# Nanobody swaps against YoeB

The target is the putative mRNA interferase YoeB from Bacteroidota.

Target sequence: MSFGFTSQFKKDFKKLKSENSKLSSKVMELLFSIEDCLNRPLEGIGQPELLKGNLARCYSRRINQKHRLIYTYSSKDKIELISCYGHYSDK

Starting nanobody, numbered sequentially rather than by an antibody scheme: QVQLVESGGGLVQAGGSLKVSCAASGRTFSIFAMAWFRQAPGKEREFVSGIDDGGNTNYADSVKGRFTISRDNTKNTVSLQMDSLKPEDTAVYYCAATLLRLGEEDWNEIFVYWGQGTQVTVSS

Computed backbone of the complex, before any changes:
């Protein structure tokens, strides 16, 4: 299975990579952890959590202090990556 | 952790053929999208060819019809068969991998894991 992504995620990933290549590597580590924990979505690295409100059905994992990976499950083993730049609750 | 090791580079005469291979180690090779890039001295690294986890392929215009990418998931390898080689094909060839699904563009932007490269030299 491969990870799909939105246009927003693509823009975000390019930003992360240009800012610091270690951040794009961290995203890949998070993707491995998501795959390893397909039947346990709140386990693994990056402090996974299920979001509420406007981002209901979305999960979050920590890339670093500033950035979060936001994603959703479109089926049991099919994941869509939504965004990875900035923090969703900084308002 | 993912490691990529290229092999099969060498010296070949113009018009000749060469096959370079990339062995992947680590987890879940079959889910990677794989690509070959090349870099000639003093030039920027450029996309050559890619293959996704479903076997869909893409090629740079400069190599279409001459190069063929393939993958063998049982051996965790991706290969590039290079036919009708030209001196302009002289470069270090790099294998690259990503977990992201390949789109129509942005091949350079999504690859995170890279091999050390293998030298291909095409003499005139």
């Amino acid at each position: 299975m491969s990870f799909g992504f939105t246009s927003q995620f693509k823009k975000d990933f390019k930003k992360l990579k240009s800012e610091n290549s270690k951040l794009s590597s961290k995203v890949m580590e998070l993707l491995f952890s998501i795959e390893d924990c397909l039947n346990r979505p709140l386990e693994g690295i990056g402090q996974p959590e299920l979001l509420k409100g406007n981002l209901a059905r979305c999960y979050s994992r920590r890339i670093n202090q500033k950035h979060r990976l936001i994603y959703t499950y479109s089926s049991k083993d099919k994941i869509e990556l939504i965004s990875c730049y900035g923090h969703y609750s900084d308002k | 952790q993912v490691q990529l090791v290229e092999s099969g580079g060498g010296l070949v005469q113009a018009g000749g053929s060469l096959k370079v291979s990339c062995a992947a180690s680590g987890r879940t090779f079959s889910i990677f999208a794989m690509a070959w890039f090349r870099q000639a001295p003093g030039k920027e690294r450029e996309f050559v060819s890619g293959i996704d986890d479903g076997g869909n392929t893409n090629y740079a215009d400069s190599v279409k019809g001459r190069f063929t990418i393939s993958r063998d998931n049982t051996k965790n390898t991706v290969s590039l068969q290079m036919d009708s080689l030209k001196p302009e094909d002289t470069a270090v060839y790099y294998c690259a991998a990503t977990l992201l699904r390949l789109g129509e563009e942005d091949w350079n932007e999504i690859f995170v894991y890279w091999g050390q490269g293998t030298q291909v030299t095409v003499s005139s």

Every structure and binding outcome here comes from computation, not from experiment.

## Candidate 1

With V112M in CDR3, is binding to the target tightened or loosened?

Result: Seemingly neither, by prediction, so the starting design remains the incumbent. Val112 rests against the target's Phe13, Ser25 and Met28. Methionine keeps Phe13 and Met28 but not Ser25, and the binder's Leu99 and Leu100 lose some packing on the same patch. The longer hydrophobic side chain appears to be accommodated without net gain.

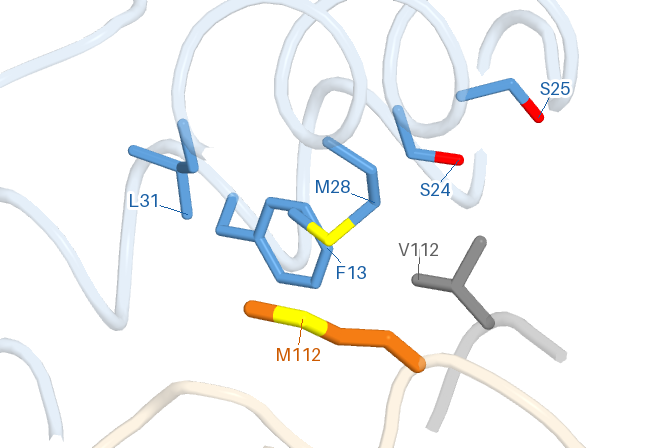
V112M is shown with the old side chain in gray, the new one in orange, and target Phe13, Ser24, Ser25, Met28 and Leu31 in blue. Each close-up shows one of several predicted models, with close polar atoms joined by dashes; a bond that most other predictions lack is treated as absent in the text.

## Candidate 2

What does D53E in CDR2 do to the strength of the complex?

Result: It is predicted to weaken it. Asp53 only grazes the target's Met1 and Ser2, and the glutamate variant cannot be placed reliably. Since the charge is unchanged, the extra length may be responsible.

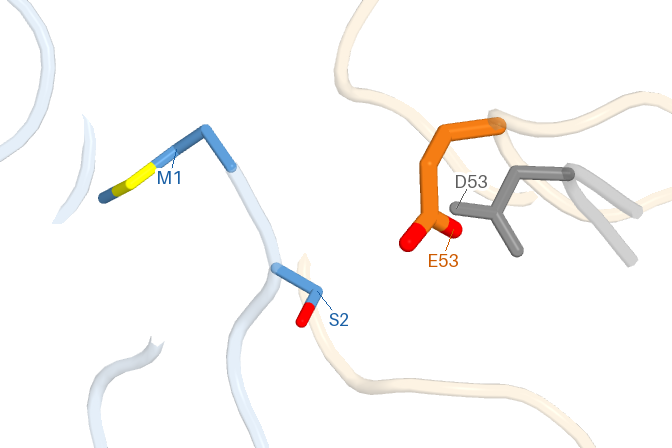
D53E is shown beside target Met1 and Ser2.

## Candidate 3

Do D53N in CDR2 and T98N in CDR3 leave the target bound more firmly than the incumbent does?

Result: No, less firmly, as modelled. Asp53 brushes the start of the target chain, and Thr98 brushes target Met28. The candidate has no dependable bound structure, and these faint contacts neither explain the loss nor single out a swap.

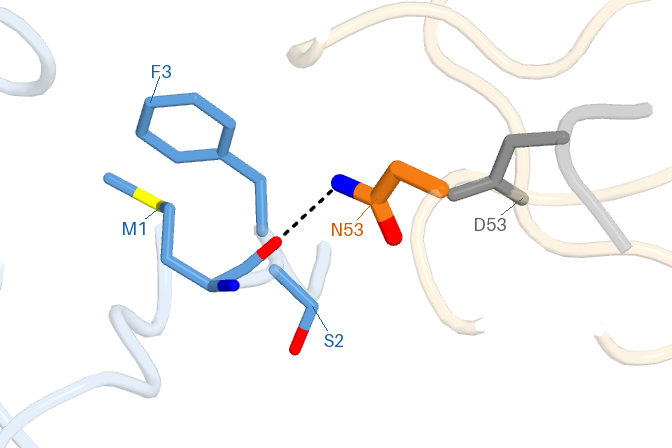
D53N is shown near target Met1, Ser2 and Phe3.

## Candidate 4

Would L99F in CDR3 hurt how this binder sticks to the target?

Result: Yes, it is predicted to hurt. Leu99 forms a backbone-to-backbone hydrogen bond with target Phe3 and nestles among Phe3, Met28, Leu31 and Phe32. With phenylalanine, the binding mode becomes uncertain. A rigid ring is plausibly too bulky for this hydrophobic site.

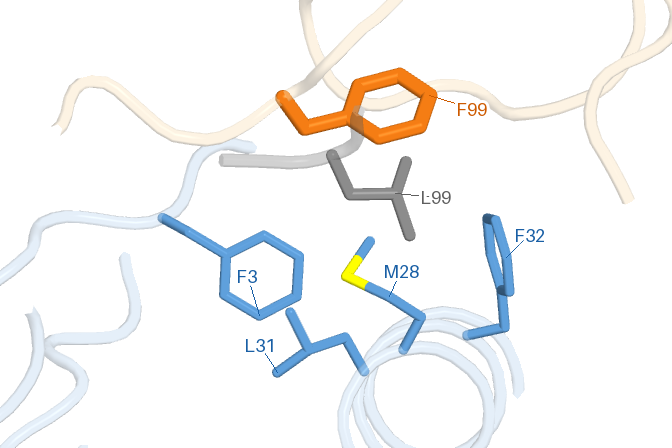
L99F is shown among target Phe3, Met28, Leu31 and Phe32.

## Candidate 5

Consider I110L in CDR3. Does it raise, lower or preserve binding to the target?

Result: It raises predicted binding, and the swap is carried forward. Ile110 skims the target's Phe13 and Lys17, whereas leucine settles against Phe5 and Phe13. Moving the side chain's branch away from the backbone probably improves the fit to these rings. The gain comes although the binder loses Arg101's packing on target Gly4 and Asn108's backbone hydrogen bond to target Lys17.

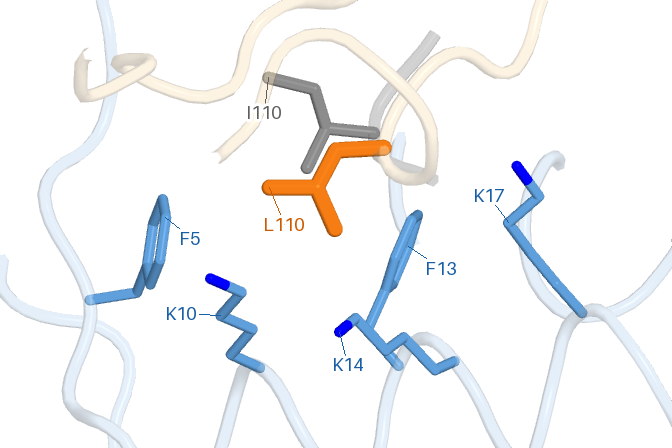
I110L is shown with target Phe5, Lys10, Phe13, Lys14 and Lys17.

## Candidate 6

With L100G and Y113P in CDR3, is binding tightened or loosened?

Result: Greatly loosened, by the look of the prediction. Leu100 lies against the target's Phe5, Phe9, Phe13 and Met28, and the binder's Tyr113 also touches Met28. No convincing complex emerges after the swaps. Glycine removes a hydrophobic side chain, while proline removes an aromatic ring and constrains the backbone, so either could do the damage.

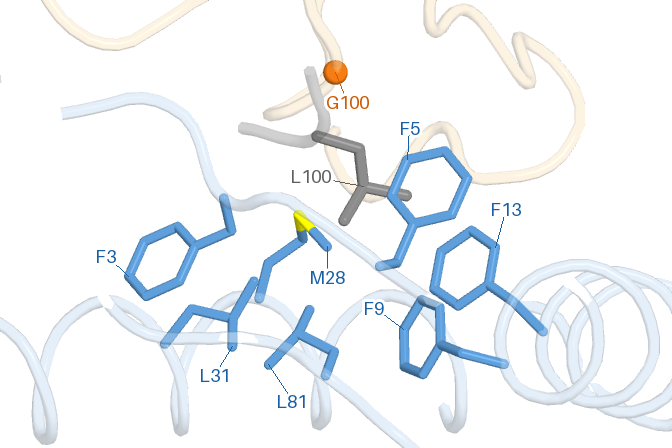
L100G is laid onto the earlier design's pose, with target residues including Phe5, Phe9, Phe13 and Met28.

## Candidate 7

What do R101N and V112M, both in CDR3, do to the strength of the complex?

Result: They weaken it sharply in the prediction. Arg101 hydrogen-bonds to target Ser2 and pairs with the backbone of target Phe3, while Val112 contacts the target's Phe13, Ser24, Ser25 and Met28. The new contacts cannot be assigned with confidence. V112M alone is neutral in the starting design, but that does not establish R101N as the cause, because swaps can interact.

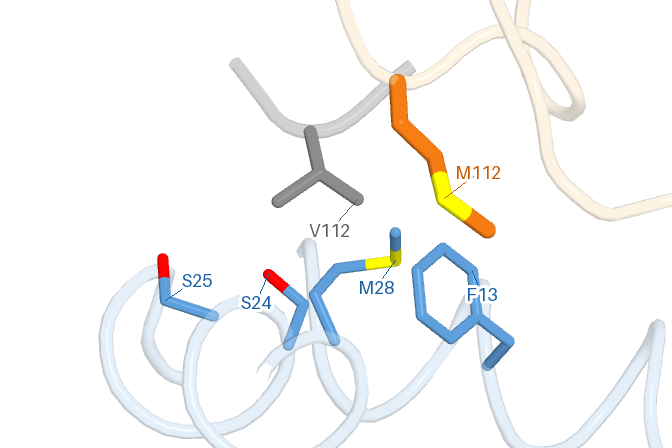
V112M is shown against target Phe13, Ser24, Ser25 and Met28.

## Candidate 8

Does F111L in CDR3 leave the target bound more firmly than the incumbent does?

Result: No, far less firmly, as computed. Phe111 hydrogen-bonds through its backbone to target Lys17, and the leucine variant finds no trustworthy placement. Leucine has the same backbone atoms, so the contacts do not explain the drop.

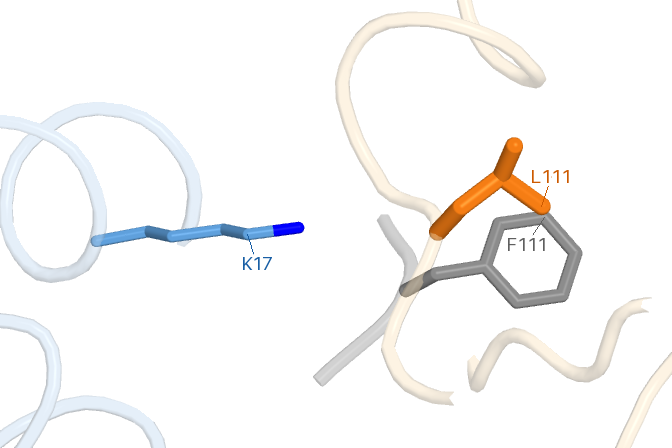
F111L is shown next to target Lys17.

## Candidate 9

Would R101N and F111M in CDR3 hurt how the binder sticks?

Result: No, no real effect is expected, and the incumbent stays. Asn101 keeps the backbone pairing with target Phe3 and packs against Ser2 instead of hydrogen-bonding to it. Met111 keeps the backbone bond to target Lys17. Retaining these main-chain links may be why the pair is tolerated.

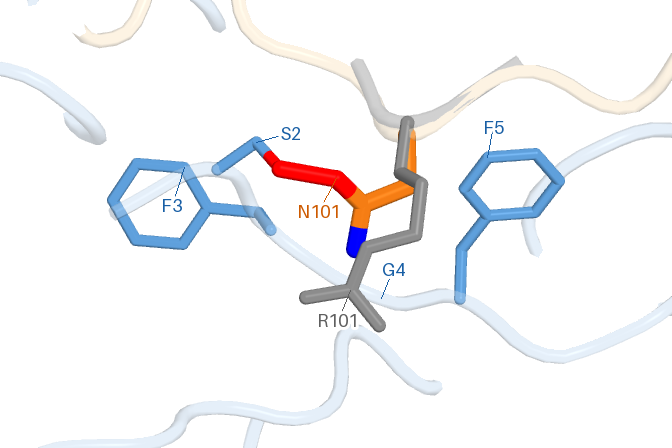
R101N is shown along target Ser2, Phe3, Gly4 and Phe5.

## Candidate 10

Consider L99F again, now alongside the binder's Leu110. Does it raise, lower or preserve binding?

Result: It lowers predicted binding by a wide margin. Leu99 still pairs with the backbone of target Phe3 and sits against Met28, Leu31 and Phe32, and phenylalanine again leaves the complex unresolved. A loss in both backgrounds supports the inference that room here is limited.

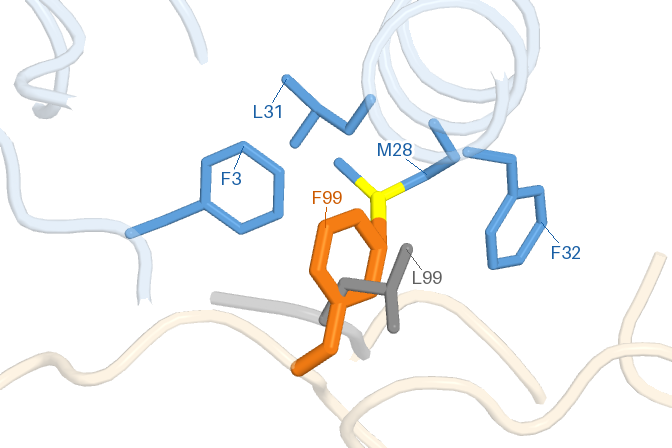
L99F is shown with target Phe3, Met28, Leu31 and Phe32.

## Candidate 11

With L102I and E109D in CDR3, is binding tightened or loosened?

Result: Tightened, going by the prediction, and both swaps join the incumbent. Neither leucine nor isoleucine at binder position 102 touches the target consistently. Asp109, like the glutamate before it, packs against target Lys14, forms a salt bridge with it and makes a backbone hydrogen bond to Lys17. A shorter acid might hold that bridge with less flexibility, but the unchanged contacts do not reveal which swap helps.

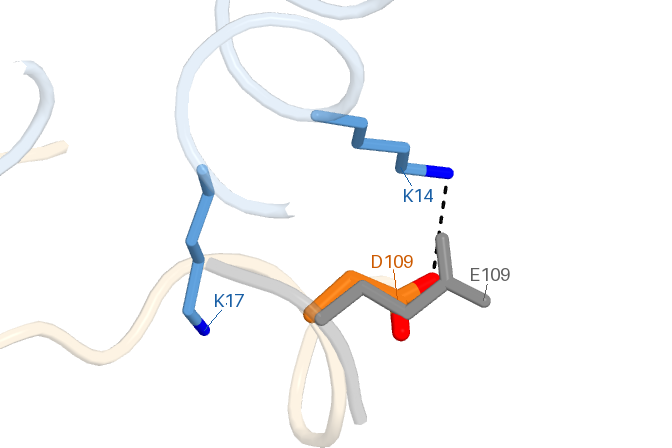
E109D is shown beside target Lys14 and Lys17.

## Candidate 12

What does I31A in CDR1 do to the strength of the complex?

Result: Nothing notable is predicted, and the swap is not kept. Ile31 leans on target Phe32, while alanine has only glancing contact with the target's Met1, Ser2 and Glu35. This piece of hydrophobic packing seems dispensable.

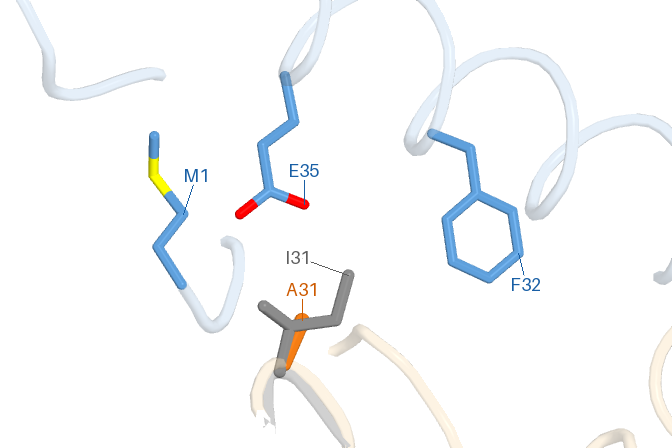
I31A is shown near target Met1, Phe32 and Glu35.

## Candidate 13

Does L110W in CDR3 leave the target more firmly bound than the incumbent does?

Result: No, the modelled hold is much weaker. Leu110 packs against target Phe5, whereas tryptophan lies on the helix residues Lys10, Phe13 and Lys14. Elsewhere, the binder's Asp53 and Leu99 lose hydrogen bonds to the backbones of target Ser2 and Phe3, respectively, and its Ile31 leaves target Phe32. The large ring may push the binder out of register with the target's strand.

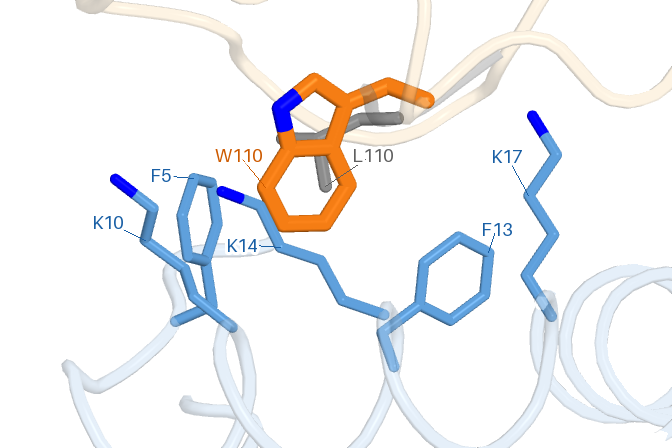
L110W is shown among target Phe5, Lys10, Phe13, Lys14 and Lys17.

## Candidate 14

Would F32Y in CDR1 and R101Y in CDR3 hurt how the binder sticks?

Result: Yes, they are predicted to hurt badly. The binder's Phe32 meets the target's Phe32, and Arg101 pairs with the backbone of target Phe3. With both tyrosines, no reliable arrangement is found. A hydroxyl in a nonpolar contact or a ring crowding the strand could be costly, but the two effects cannot be separated.

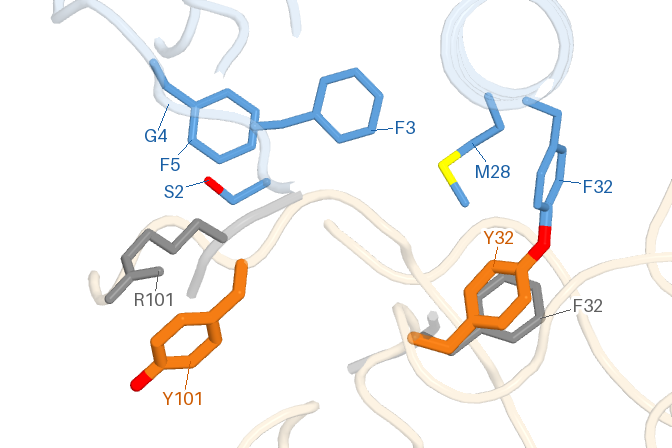
R101Y and F32Y are shown with target Ser2, Phe3, Gly4, Phe5, Met28 and Phe32.

## Candidate 15

Consider F111M with V112M in CDR3. Do they raise, lower or preserve binding?

Result: They raise computed binding, and both are carried forward. Phe111's backbone bond to target Lys17 fades to a light touch with methionine. Met112 keeps valine's contacts with target Phe13 and Met28 but drops Ser24 and Ser25.

Other contacts shift too. The binder's Arg27 gains a salt bridge and its Ser30 a hydrogen bond to target Glu35, and its Ile102 reaches target Phe5. Meanwhile, binder Val2, Ile31 and Phe32 come off target Phe32. Neither swap brings a gain in earlier candidates, so the benefit may come from a resettling of the binder that depends on this combination and background.

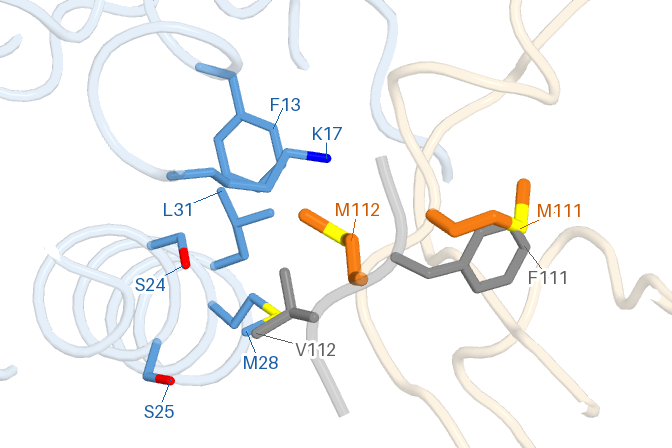
V112M and F111M are shown with target Phe13, Lys17, Ser24, Ser25, Met28 and Leu31.

## Candidate 16

With L110Q in CDR3, is binding tightened or loosened?

Result: Severely loosened, according to the prediction. Leu110 rests on the target's Phe5 and Lys10, and the glutamine variant has no well-defined position on the target. A polar amide is probably costly to bury there. Together with the isoleucine and tryptophan outcomes, this suggests that both shape and hydrophobicity matter.

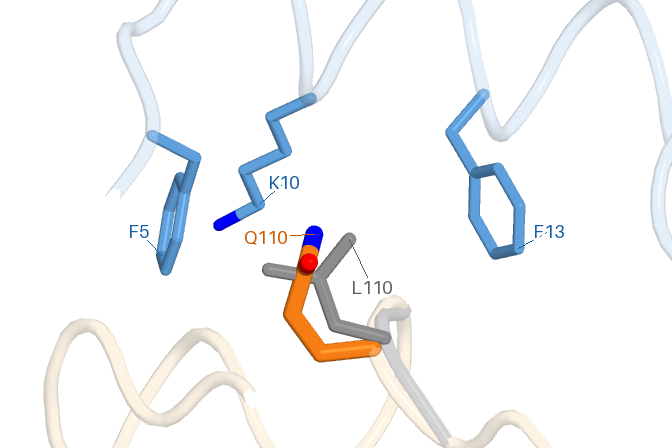
L110Q is laid onto the earlier design's pose beside target Phe5, Lys10 and Phe13.

## Candidate 17

What does F29S in CDR1 do to the strength of the complex?

Result: It is predicted to strengthen it, and this candidate becomes the incumbent. Neither Phe29 nor Ser29 makes lasting contact with the target, so the contacts offer no explanation. An indirect effect on the shape of CDR1 is possible.

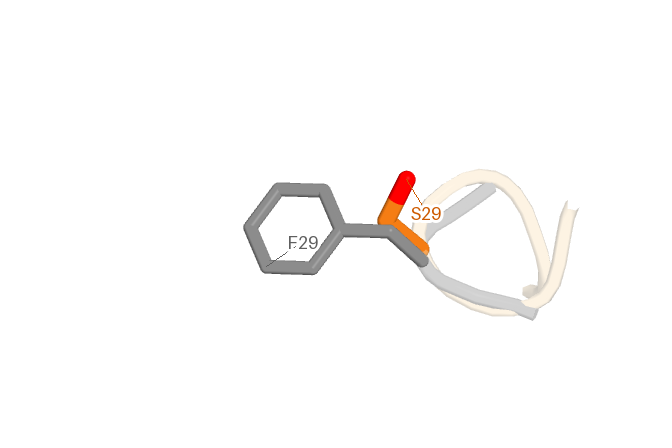
F29S is shown with no target residue close enough to draw.

## Candidate 18

Does R101E in CDR3 leave the target bound more firmly than the incumbent does?

Result: No, about as firmly, as modelled, so arginine stays. Glutamate gives up the hydrogen bond to target Ser2 and the packing on Phe3 and Gly4, but keeps the backbone pairing with Phe3 and gains a salt bridge to target Lys78. The trade appears even despite the reversed charge.

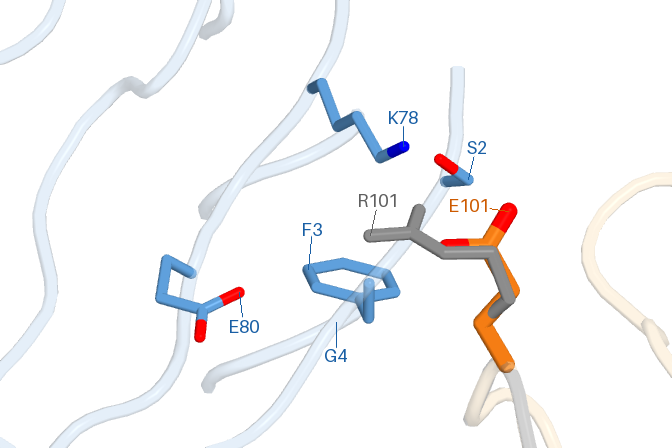
R101E is shown with target Ser2, Phe3, Gly4, Lys78 and Glu80.

## Candidate 19

Would R27Y in CDR1 hurt how the binder sticks?

Result: Yes, it is expected to hurt. Arg27 lies against target Phe32 and forms salt bridges with Glu35 and Asp36 on the same helix. Tyrosine keeps the packing but loses the bridges, and binder Ser30 slips off target Phe32. Positive charge seems to be what this acidic patch rewards.

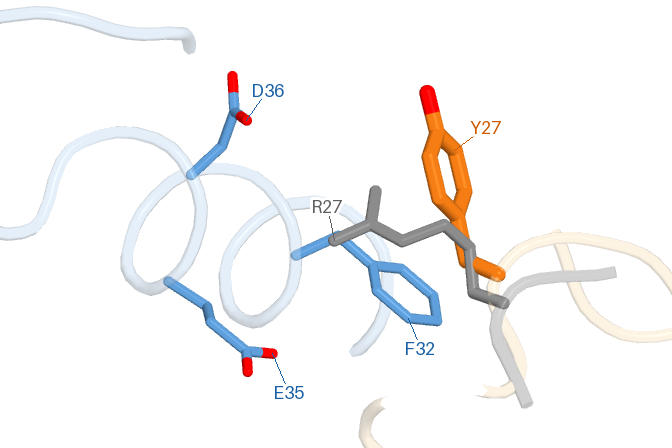
R27Y is shown beside target Phe32, Glu35 and Asp36.

## What the target wants

The best design is candidate 17, which carries F29S, L102I, E109D, I110L, F111M and V112M. Its predicted binding is far better than the starting design's, and its interface is modelled with confidence.

Final sequence: QVQLVESGGGLVQAGGSLKVSCAASGRTSSIFAMAWFRQAPGKEREFVSGIDDGGNTNYADSVKGRFTISRDNTKNTVSLQMDSLKPEDTAVYYCAATLLRIGEEDWNDLMMYWGQGTQVTVSS

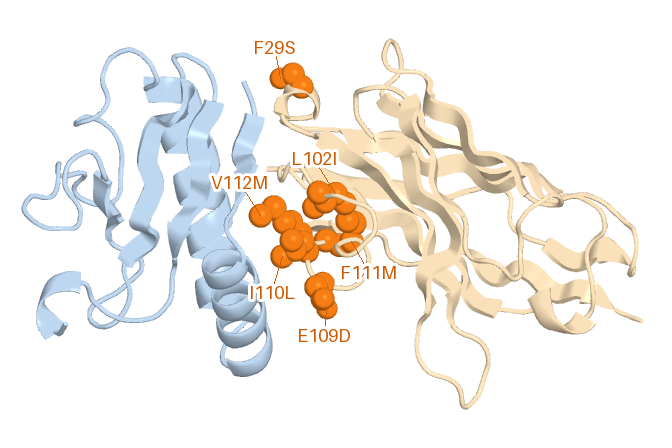
The final complex is shown with the target in pale blue, the binder in pale orange and the side chains that differ from the start as orange spheres.

The predictions favor a CDR3 that covers the target's Phe5, Phe13, Met28, Leu31 and Phe32 with well-fitted hydrophobic side chains. Leucine is the best of those tried at binder positions 99 and 110, supported by Leu100, Ile102, Met112 and Tyr113. Methionines at 111 and 112 bring a predicted gain when introduced together.

Around this core, the predictions favor complementary charges: binder Arg27 facing target Glu35 and Asp36, and acids at binder positions 106 and 109 facing the target's Lys10 and Lys14 patch. Backbone hydrogen bonds link binder position 101 to target Phe3 and position 111 to target Lys17. Position 101 accepts arginine or glutamate, while asparagine's outcome depends on the accompanying swap.

The predictions disfavor, in the binder, aromatic bulk at 99 or 110, a polar amide at 110, leucine at 111, glutamate at 53 and tyrosine in place of Arg27. The pairs D53N with T98N, L100G with Y113P, R101N with V112M, and F32Y with R101Y also lower predicted binding, though no single swap within them can be blamed.